The binder covers a helical surface of its target, a MarR family transcriptional regulator from TACK group archaea. Aliphatic and aromatic side chains line this surface, with lysines and an arginine among them, and the 63-residue minibinder lays two helices across it.

Target sequence: MFRPVHASILDAIVAHPEGISVNKLAKELRGKVSRSVLLREMRKMREMGLITIGEDERHKQRRIVSPRKEIVEAIKDFGELEIKNLDEAVRLVKNMFHAYAEARKKVKNKLILEYMKHRMKARFSAILEVIK

Starting binder: MKIDVRDDPTDILVFLLKLLNRAFRRDDGLSRRKRRRLKRFGEKAYDVALEVFDKYLELEEKE

Backbone model:
């Protein structure tokens, strides 16, 4: 079952599409998610098909966490564009919803769609903070 | 200002944004409390709009 803690962890992971070590990830999430919760929920998230955990090339005890490529592709158009006016906000909203419609056609793992909706809501709420 | 979701169903969200923008601009002197209420209303309206969008897409897929 996809939970808010999973969305928070995944937000941190997708910021590193090339991968992030578990130790670095735990440091970035300090104060939000304890290390023990992180390790437990990451195992669930791997079973849910949202992340991969791989062995590092040089250090066999080092684990690298990466988002599934499908997730990175699904949110690529959600951009970090600073919204300066209504026209830019409209463009972002249309882009996000069109990307969501396309993902519904292609994506087999419905939990990716749930994550997309999480990101879409966060962007919309941010737009509401800046429009006058 | 007209909405025609048959052409592009994201237009309902564009309409929502334009309405909220007008509401924020028109009321000089809005208190912080009123601004928070309007923001919460916008977020709830967004949730409804997304549910409608999902339903529209679901029905389109069934044809």
């Amino acid at each position: 079952m996809f939970r808010p803690v999973h969305a928070s962890i995944l937000d941190a992971i997708v910021a590193h599409p090339e991968g992030i070590s578990v130790n670095k990830l735990a440091k970035e999430l300090r104060g939000k998610v304890s290390r023990s919760v992180l390790l437990r929920e990451m195992r669930k998230m791997r079973e849910m098909g949202l992340i991969t955990i791989g062995e590092d090339e040089r250090h066999k005890q080092r684990r690298i966490v990466s988002p599934r490529k499908e997730i990175v592709e699904a949110i690529k158009d959600f951009g970090e564009l600073e919204i300066k006016n209504l026209d830019e906000a409209v463009r972002l909203v249309k882009n996000m919803f069109h990307a969501y419609a396309e993902a519904r056609k292609k994506v087999k793992n419905k939990l990716i769609l749930e994550y997309m909706k999480h990101r879409m809501k966060a962007r919309f709420s941010a737009i509401l903070e800046v429009i006058k | 200002m007209k909405i025609d979701v048959r052409d592009d169903p994201t237009d309902i969200l564009v309409f929502l944004l334009k309405l909220l923008n007008r509401a924020f601009r028109r009321d000089d002197g809005l208190s912080r409390r009123k601004r928070r209420r309007l923001k919460r209303f916008g977020e709830k309206a967004y949730d409804v709009a997304l549910e409608v969008f999902d339903k529209y897409l679901e029905l389109e897929e069934k044809e």

All structures and effects on binding described here come from computation, not from experiments. Each round mutates the incumbent, the best design so far, and is compared with it.

## Round 1: L57F

L57F is predicted to weaken binding. Binder Leu57, in the second helix, rests against target Tyr100, Ala101 and Arg104. Phenylalanine reaches Lys105 but loses Tyr100, suggesting that the rigid ring fits less well. Binder Asp8 also loses its hydrogen bond to target His98.

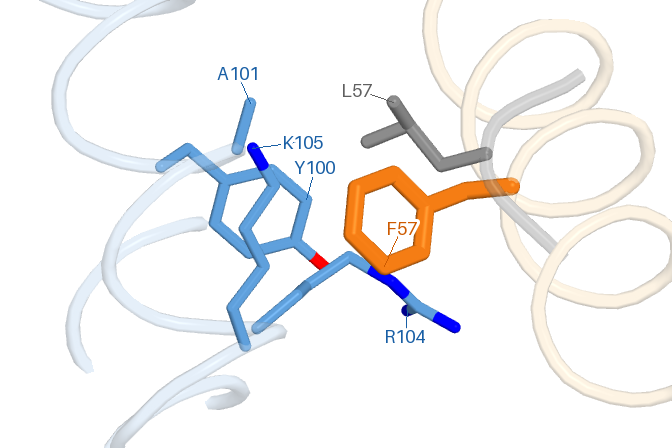
L57F beside target Tyr100, Ala101, Arg104 and Lys105, with the old side chain gray, the new one orange and target residues blue. Each close-up shows one of several predicted models, with close polar atoms joined by dashes; the description keeps to bonds found in a majority of the models.

## Round 2: L17V+E61I

With L17V+E61I, the modelled interface deteriorates. Binder Leu17, in the first helix, spans target Ala89, Val90, Val93 and Phe124, whereas the shorter valine reaches only Val93. Isoleucine at 61 gives up the salt bridge to target Arg104. Either loss could be responsible.

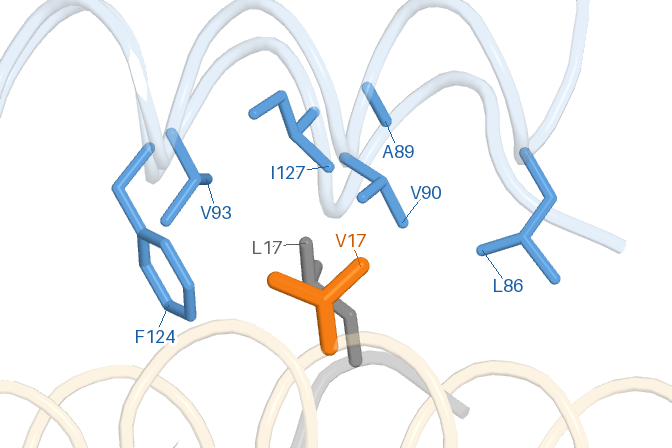
L17V among target Ala89, Val90, Val93 and Phe124.

## Round 3: D8E+E61L

Predicted affinity falls with D8E+E61L. Binder Asp8 forms a salt bridge with target Lys94 and a hydrogen bond with His98, and the longer glutamate holds neither. Leucine at 61 only grazes target Arg104 and cannot pair with its charge. The two effects cannot be separated.

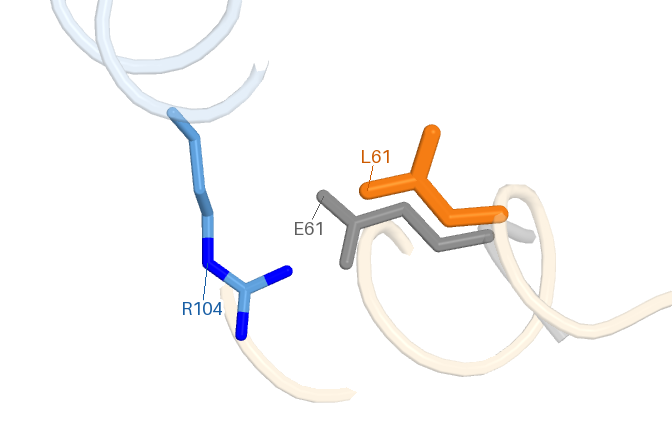
E61L near target Arg104.

## Round 4: F53Q

F53Q is predicted to destabilize the complex severely. Binder Phe53 nestles against target Phe97, Tyr100 and Ala101, and with glutamine the binder can no longer be placed reliably. A polar amide is probably a poor substitute for a ring in this hydrophobic patch.

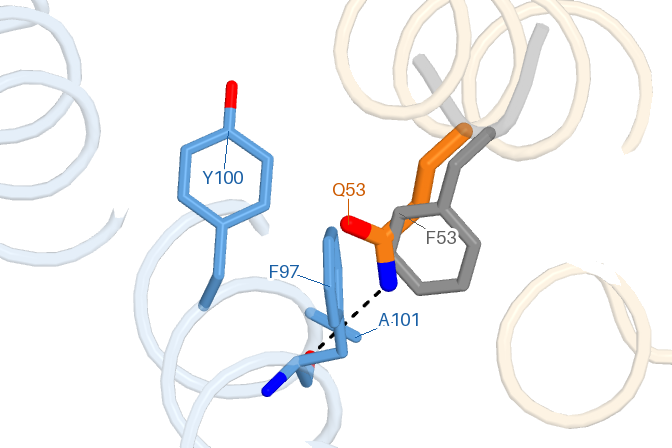
F53Q at target Phe97, Tyr100 and Ala101.

## Round 5: Y46R+D54E

Y46R+D54E sharply reduces predicted binding. Binder Tyr46 lies against target Phe97, Lys121 and Phe124, while Asp54 hydrogen-bonds to target Tyr100 and forms salt bridges with Arg104 and Lys117. The mutant's position on the target is uncertain. Arginine may bring charge into an aromatic cluster, and glutamate may overshoot its partners, but neither is tested alone.

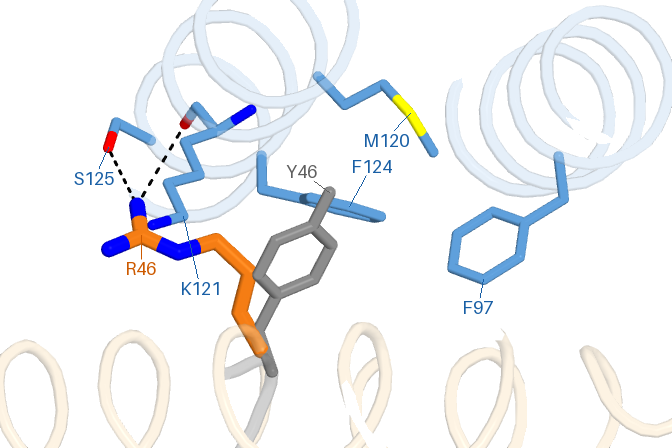
Y46R beside target Phe97, Lys121 and Phe124.

## Round 6: L17M+L57V

L17M+L57V is predicted to weaken binding. Methionine keeps the contacts of binder Leu17 and adds target Leu86. Valine at 57 retains target Arg104 but loses Tyr100 and Ala101. That retreat is a plausible cause, although methionine's flexibility could also carry a cost.

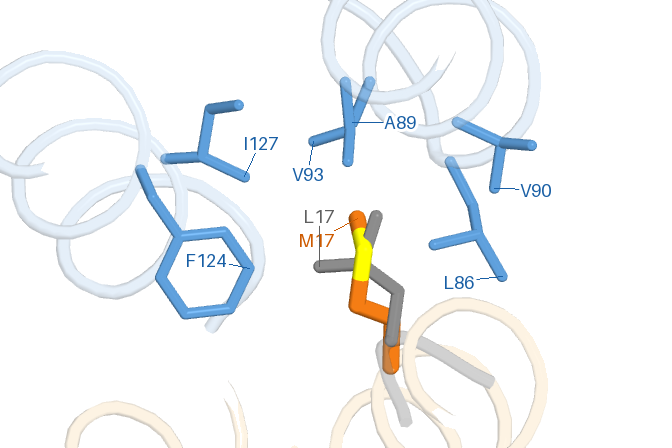
L17M among target Leu86, Ala89, Val90, Val93 and Phe124.

## Round 7: G42V

With G42V, the modelled interface improves. Binder Gly42, in the second helix, hardly reaches target Phe124 and Leu128. Valine meets both, probably filling a hydrophobic gap. Binder Lys18 gains target Leu86 and binder Glu43 gains Leu128, while binder Leu17 slips off Ala89 and Val90. This design becomes the incumbent.

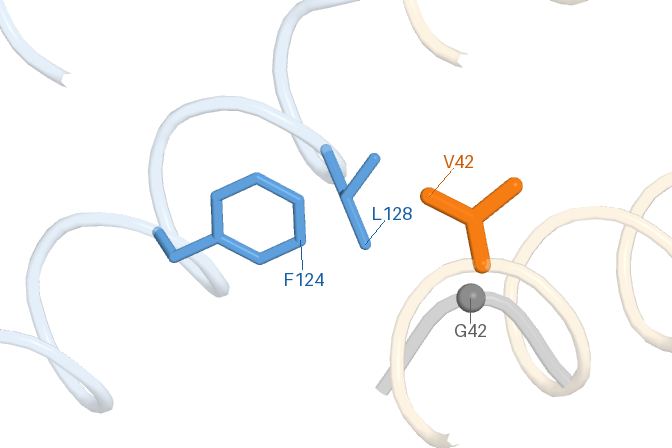
G42V facing target Phe124 and Leu128.

## Round 8: F24I+E58Q

Predicted binding is reduced by F24I+E58Q. Isoleucine keeps binder Phe24's contact with target Lys132 and adds Ile131, while position 58 only brushes target Arg104 before and after. These contacts do not explain the decline, so the incumbent stays without a clear cause.

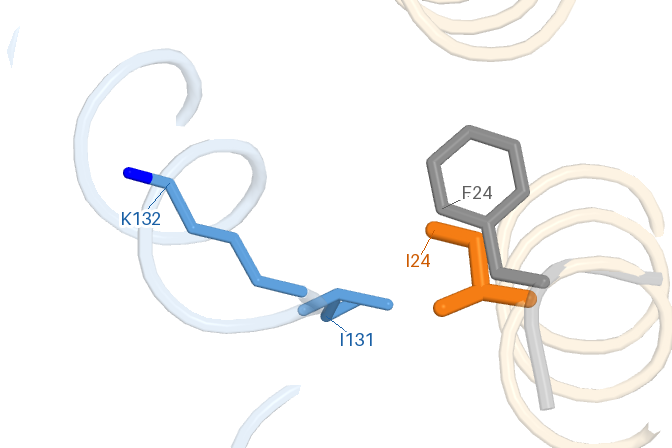
F24I beside target Ile131 and Lys132.

## Round 9: N21R

N21R leaves predicted binding essentially unchanged and is not kept. Arginine touches target Leu86 and Ile131, just as binder Asn21 does. These nonpolar neighbours offer no partner for the new charge.

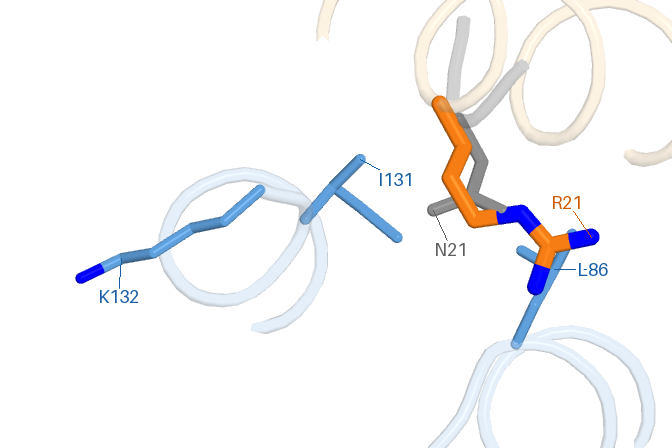
N21R near target Leu86 and Ile131.

## Round 10: R35K+K39V

R35K+K39V is predicted to stabilize the complex. Binder position 35 has no lasting target contact with either side chain. Binder Lys39 touches target Leu128 and hydrogen-bonds to its backbone, whereas valine leans against target Lys132. Binder Leu17 gains target Ile127, though binder Val42 loses Leu128 and binder Glu43 loses its hydrogen bond to Ser125.

Removing a positive charge near target Lys132 may help, but neither mutation is isolated. Both join G42V in the incumbent.

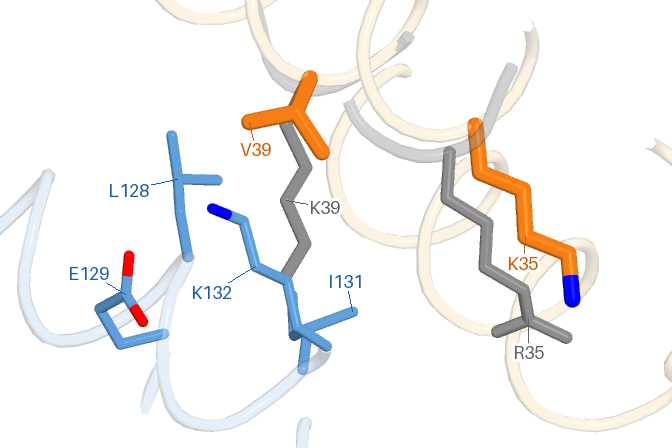
R35K+K39V with target Leu128, Glu129, Ile131 and Lys132.

## Round 11: L20F

Predicted affinity falls with L20F. Binder Leu20 only skims target Leu128 and Ile131, while phenylalanine presses against both and Lys132. However, binder Leu17 loses target Ile127 and Ile131, and binder Val39 loses Lys132. Despite gains elsewhere, the ring seems to displace useful neighbouring contacts.

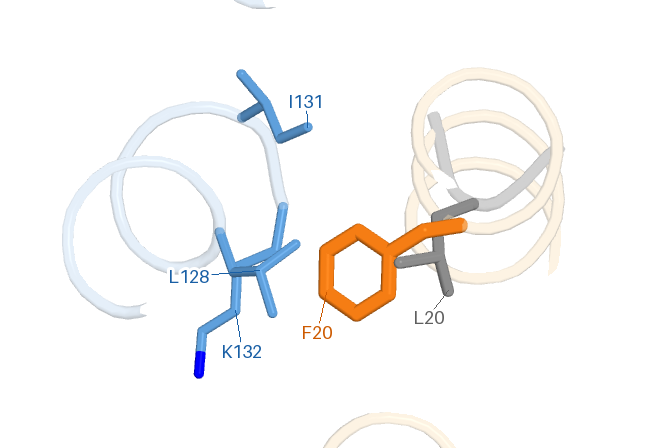
L20F against target Leu128, Ile131 and Lys132.

## Round 12: D11N

D11N makes no appreciable difference to predicted binding and is set aside. Neutral asparagine drops binder Asp11's salt bridge to target Lys94, and binder Thr10 loses its hydrogen bond to the same lysine. These polar links apparently contribute little overall.

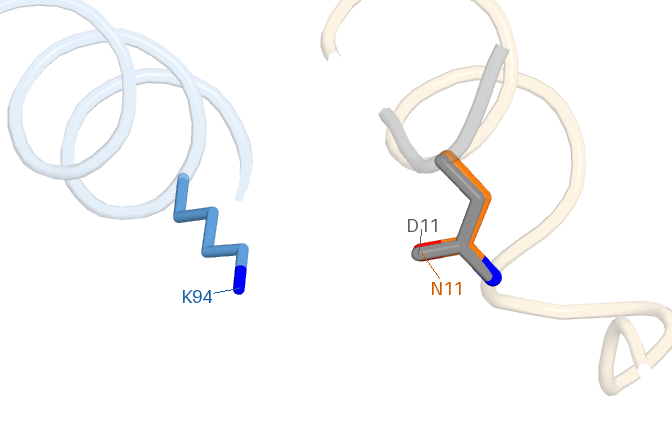
D11N near target Lys94.

## Round 13: V39I

With V39I, predicted affinity holds steady. Isoleucine meets target Lys132 as valine does, and binder Leu17 loses target Ile131. The extra carbon finds no new partner, and Val39 stays in the incumbent.

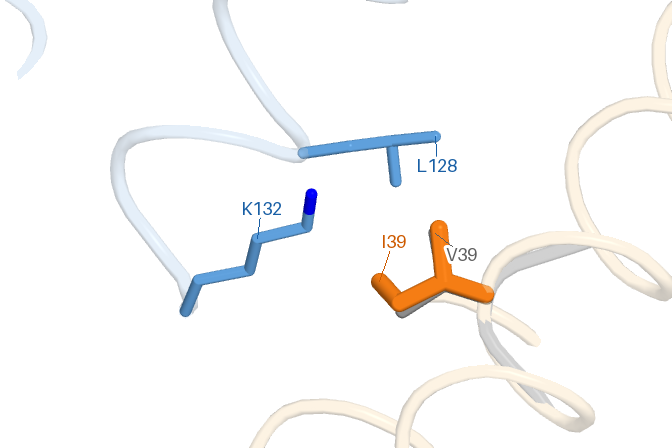
V39I with target Leu128 and Lys132.

## Round 14: V14I

Predicted binding is about the same with V14I. Isoleucine extends binder Val14's contact from target Val90 to Lys94, but binder Thr10 and Asp11 lose their polar links to that lysine. Gain and loss may cancel, and Val14 remains.

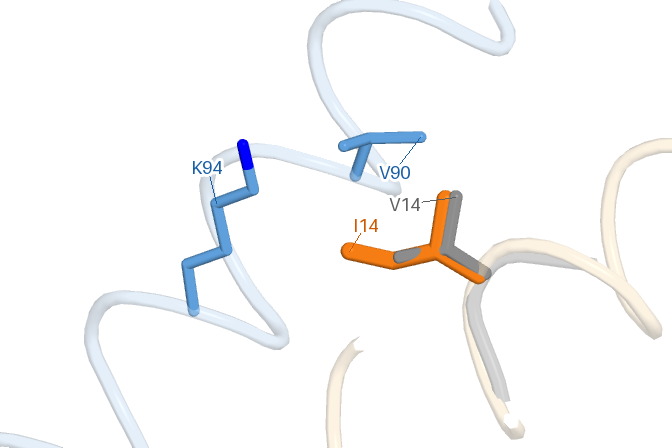
V14I beside target Val90 and Lys94.

## Round 15: T10V

T10V is predicted to strengthen binding. Binder Thr10 touches target Lys94 and Phe97 and hydrogen-bonds to the lysine. Valine swaps the hydroxyl for a methyl and keeps both neighbours. Binder Val14 gains Lys94, while the salt bridge from binder Asp11 disappears. A nonpolar group probably suits the target's phenyl ring and the lysine's carbon chain better. T10V is carried forward.

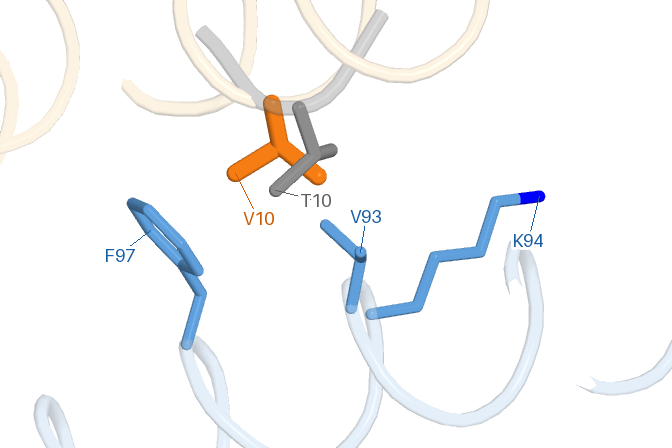
T10V beside target Val93, Lys94 and Phe97.

## Round 16: V10I

V10I leaves predicted binding much as it is. Isoleucine contacts target Lys94 and Phe97, as binder Val10 does, suggesting that nonpolar character matters more here than extra length. The incumbent keeps valine.

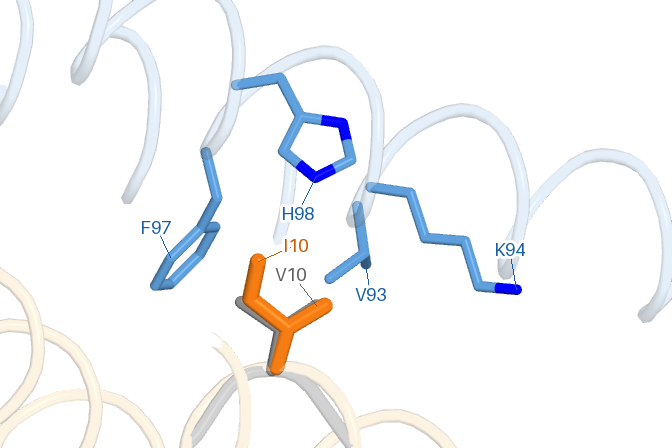
V10I among target Val93, Lys94, Phe97 and His98.

## The final design

The best design carries T10V+R35K+K39V+G42V. Its predicted binding is greatly improved over the start, and its interface is modelled with confidence.

Final binder: MKIDVRDDPVDILVFLLKLLNRAFRRDDGLSRRKKRRLVRFVEKAYDVALEVFDKYLELEEKE

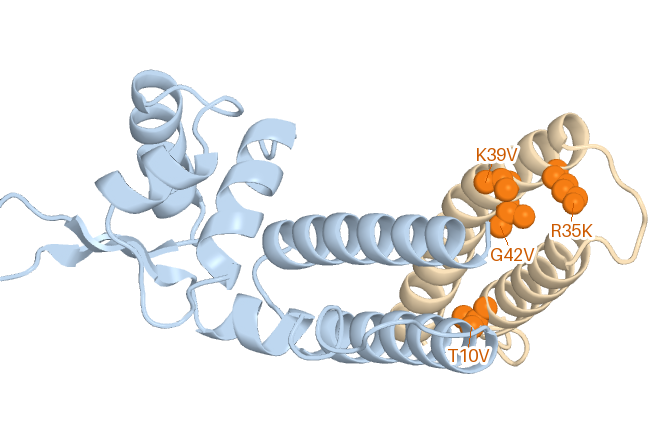
The final complex, with the target pale blue, the binder pale orange and side chains that differ from the start as orange spheres.

## What the target wants

The predictions favor a hydrophobic core around target Phe97, Tyr100 and Phe124. Binder Phe53 has the clearest support, and Leu57 does better than phenylalanine. Tyr46 and Leu17 also belong to this core, though their replacements appear only in paired mutations.

Compact nonpolar side chains are favored around it: valine at binder position 42 against target Phe124, and valine or isoleucine at 10 against Lys94 and Phe97. Either also serves at 39 beside target Lys132, where the predicted gain comes together with R35K.

Binder Asp47, Asp54 and Glu61 pair with the target's basic Lys121, Lys117 and Arg104. Keeping these acids is the cautious choice, although none is mutated alone, while Asp11's salt bridge appears dispensable. The predictions argue against glutamine at binder position 53 and bulky rings at 20 or 57, and they show no benefit from enlarging valine to isoleucine at 10, 14 or 39.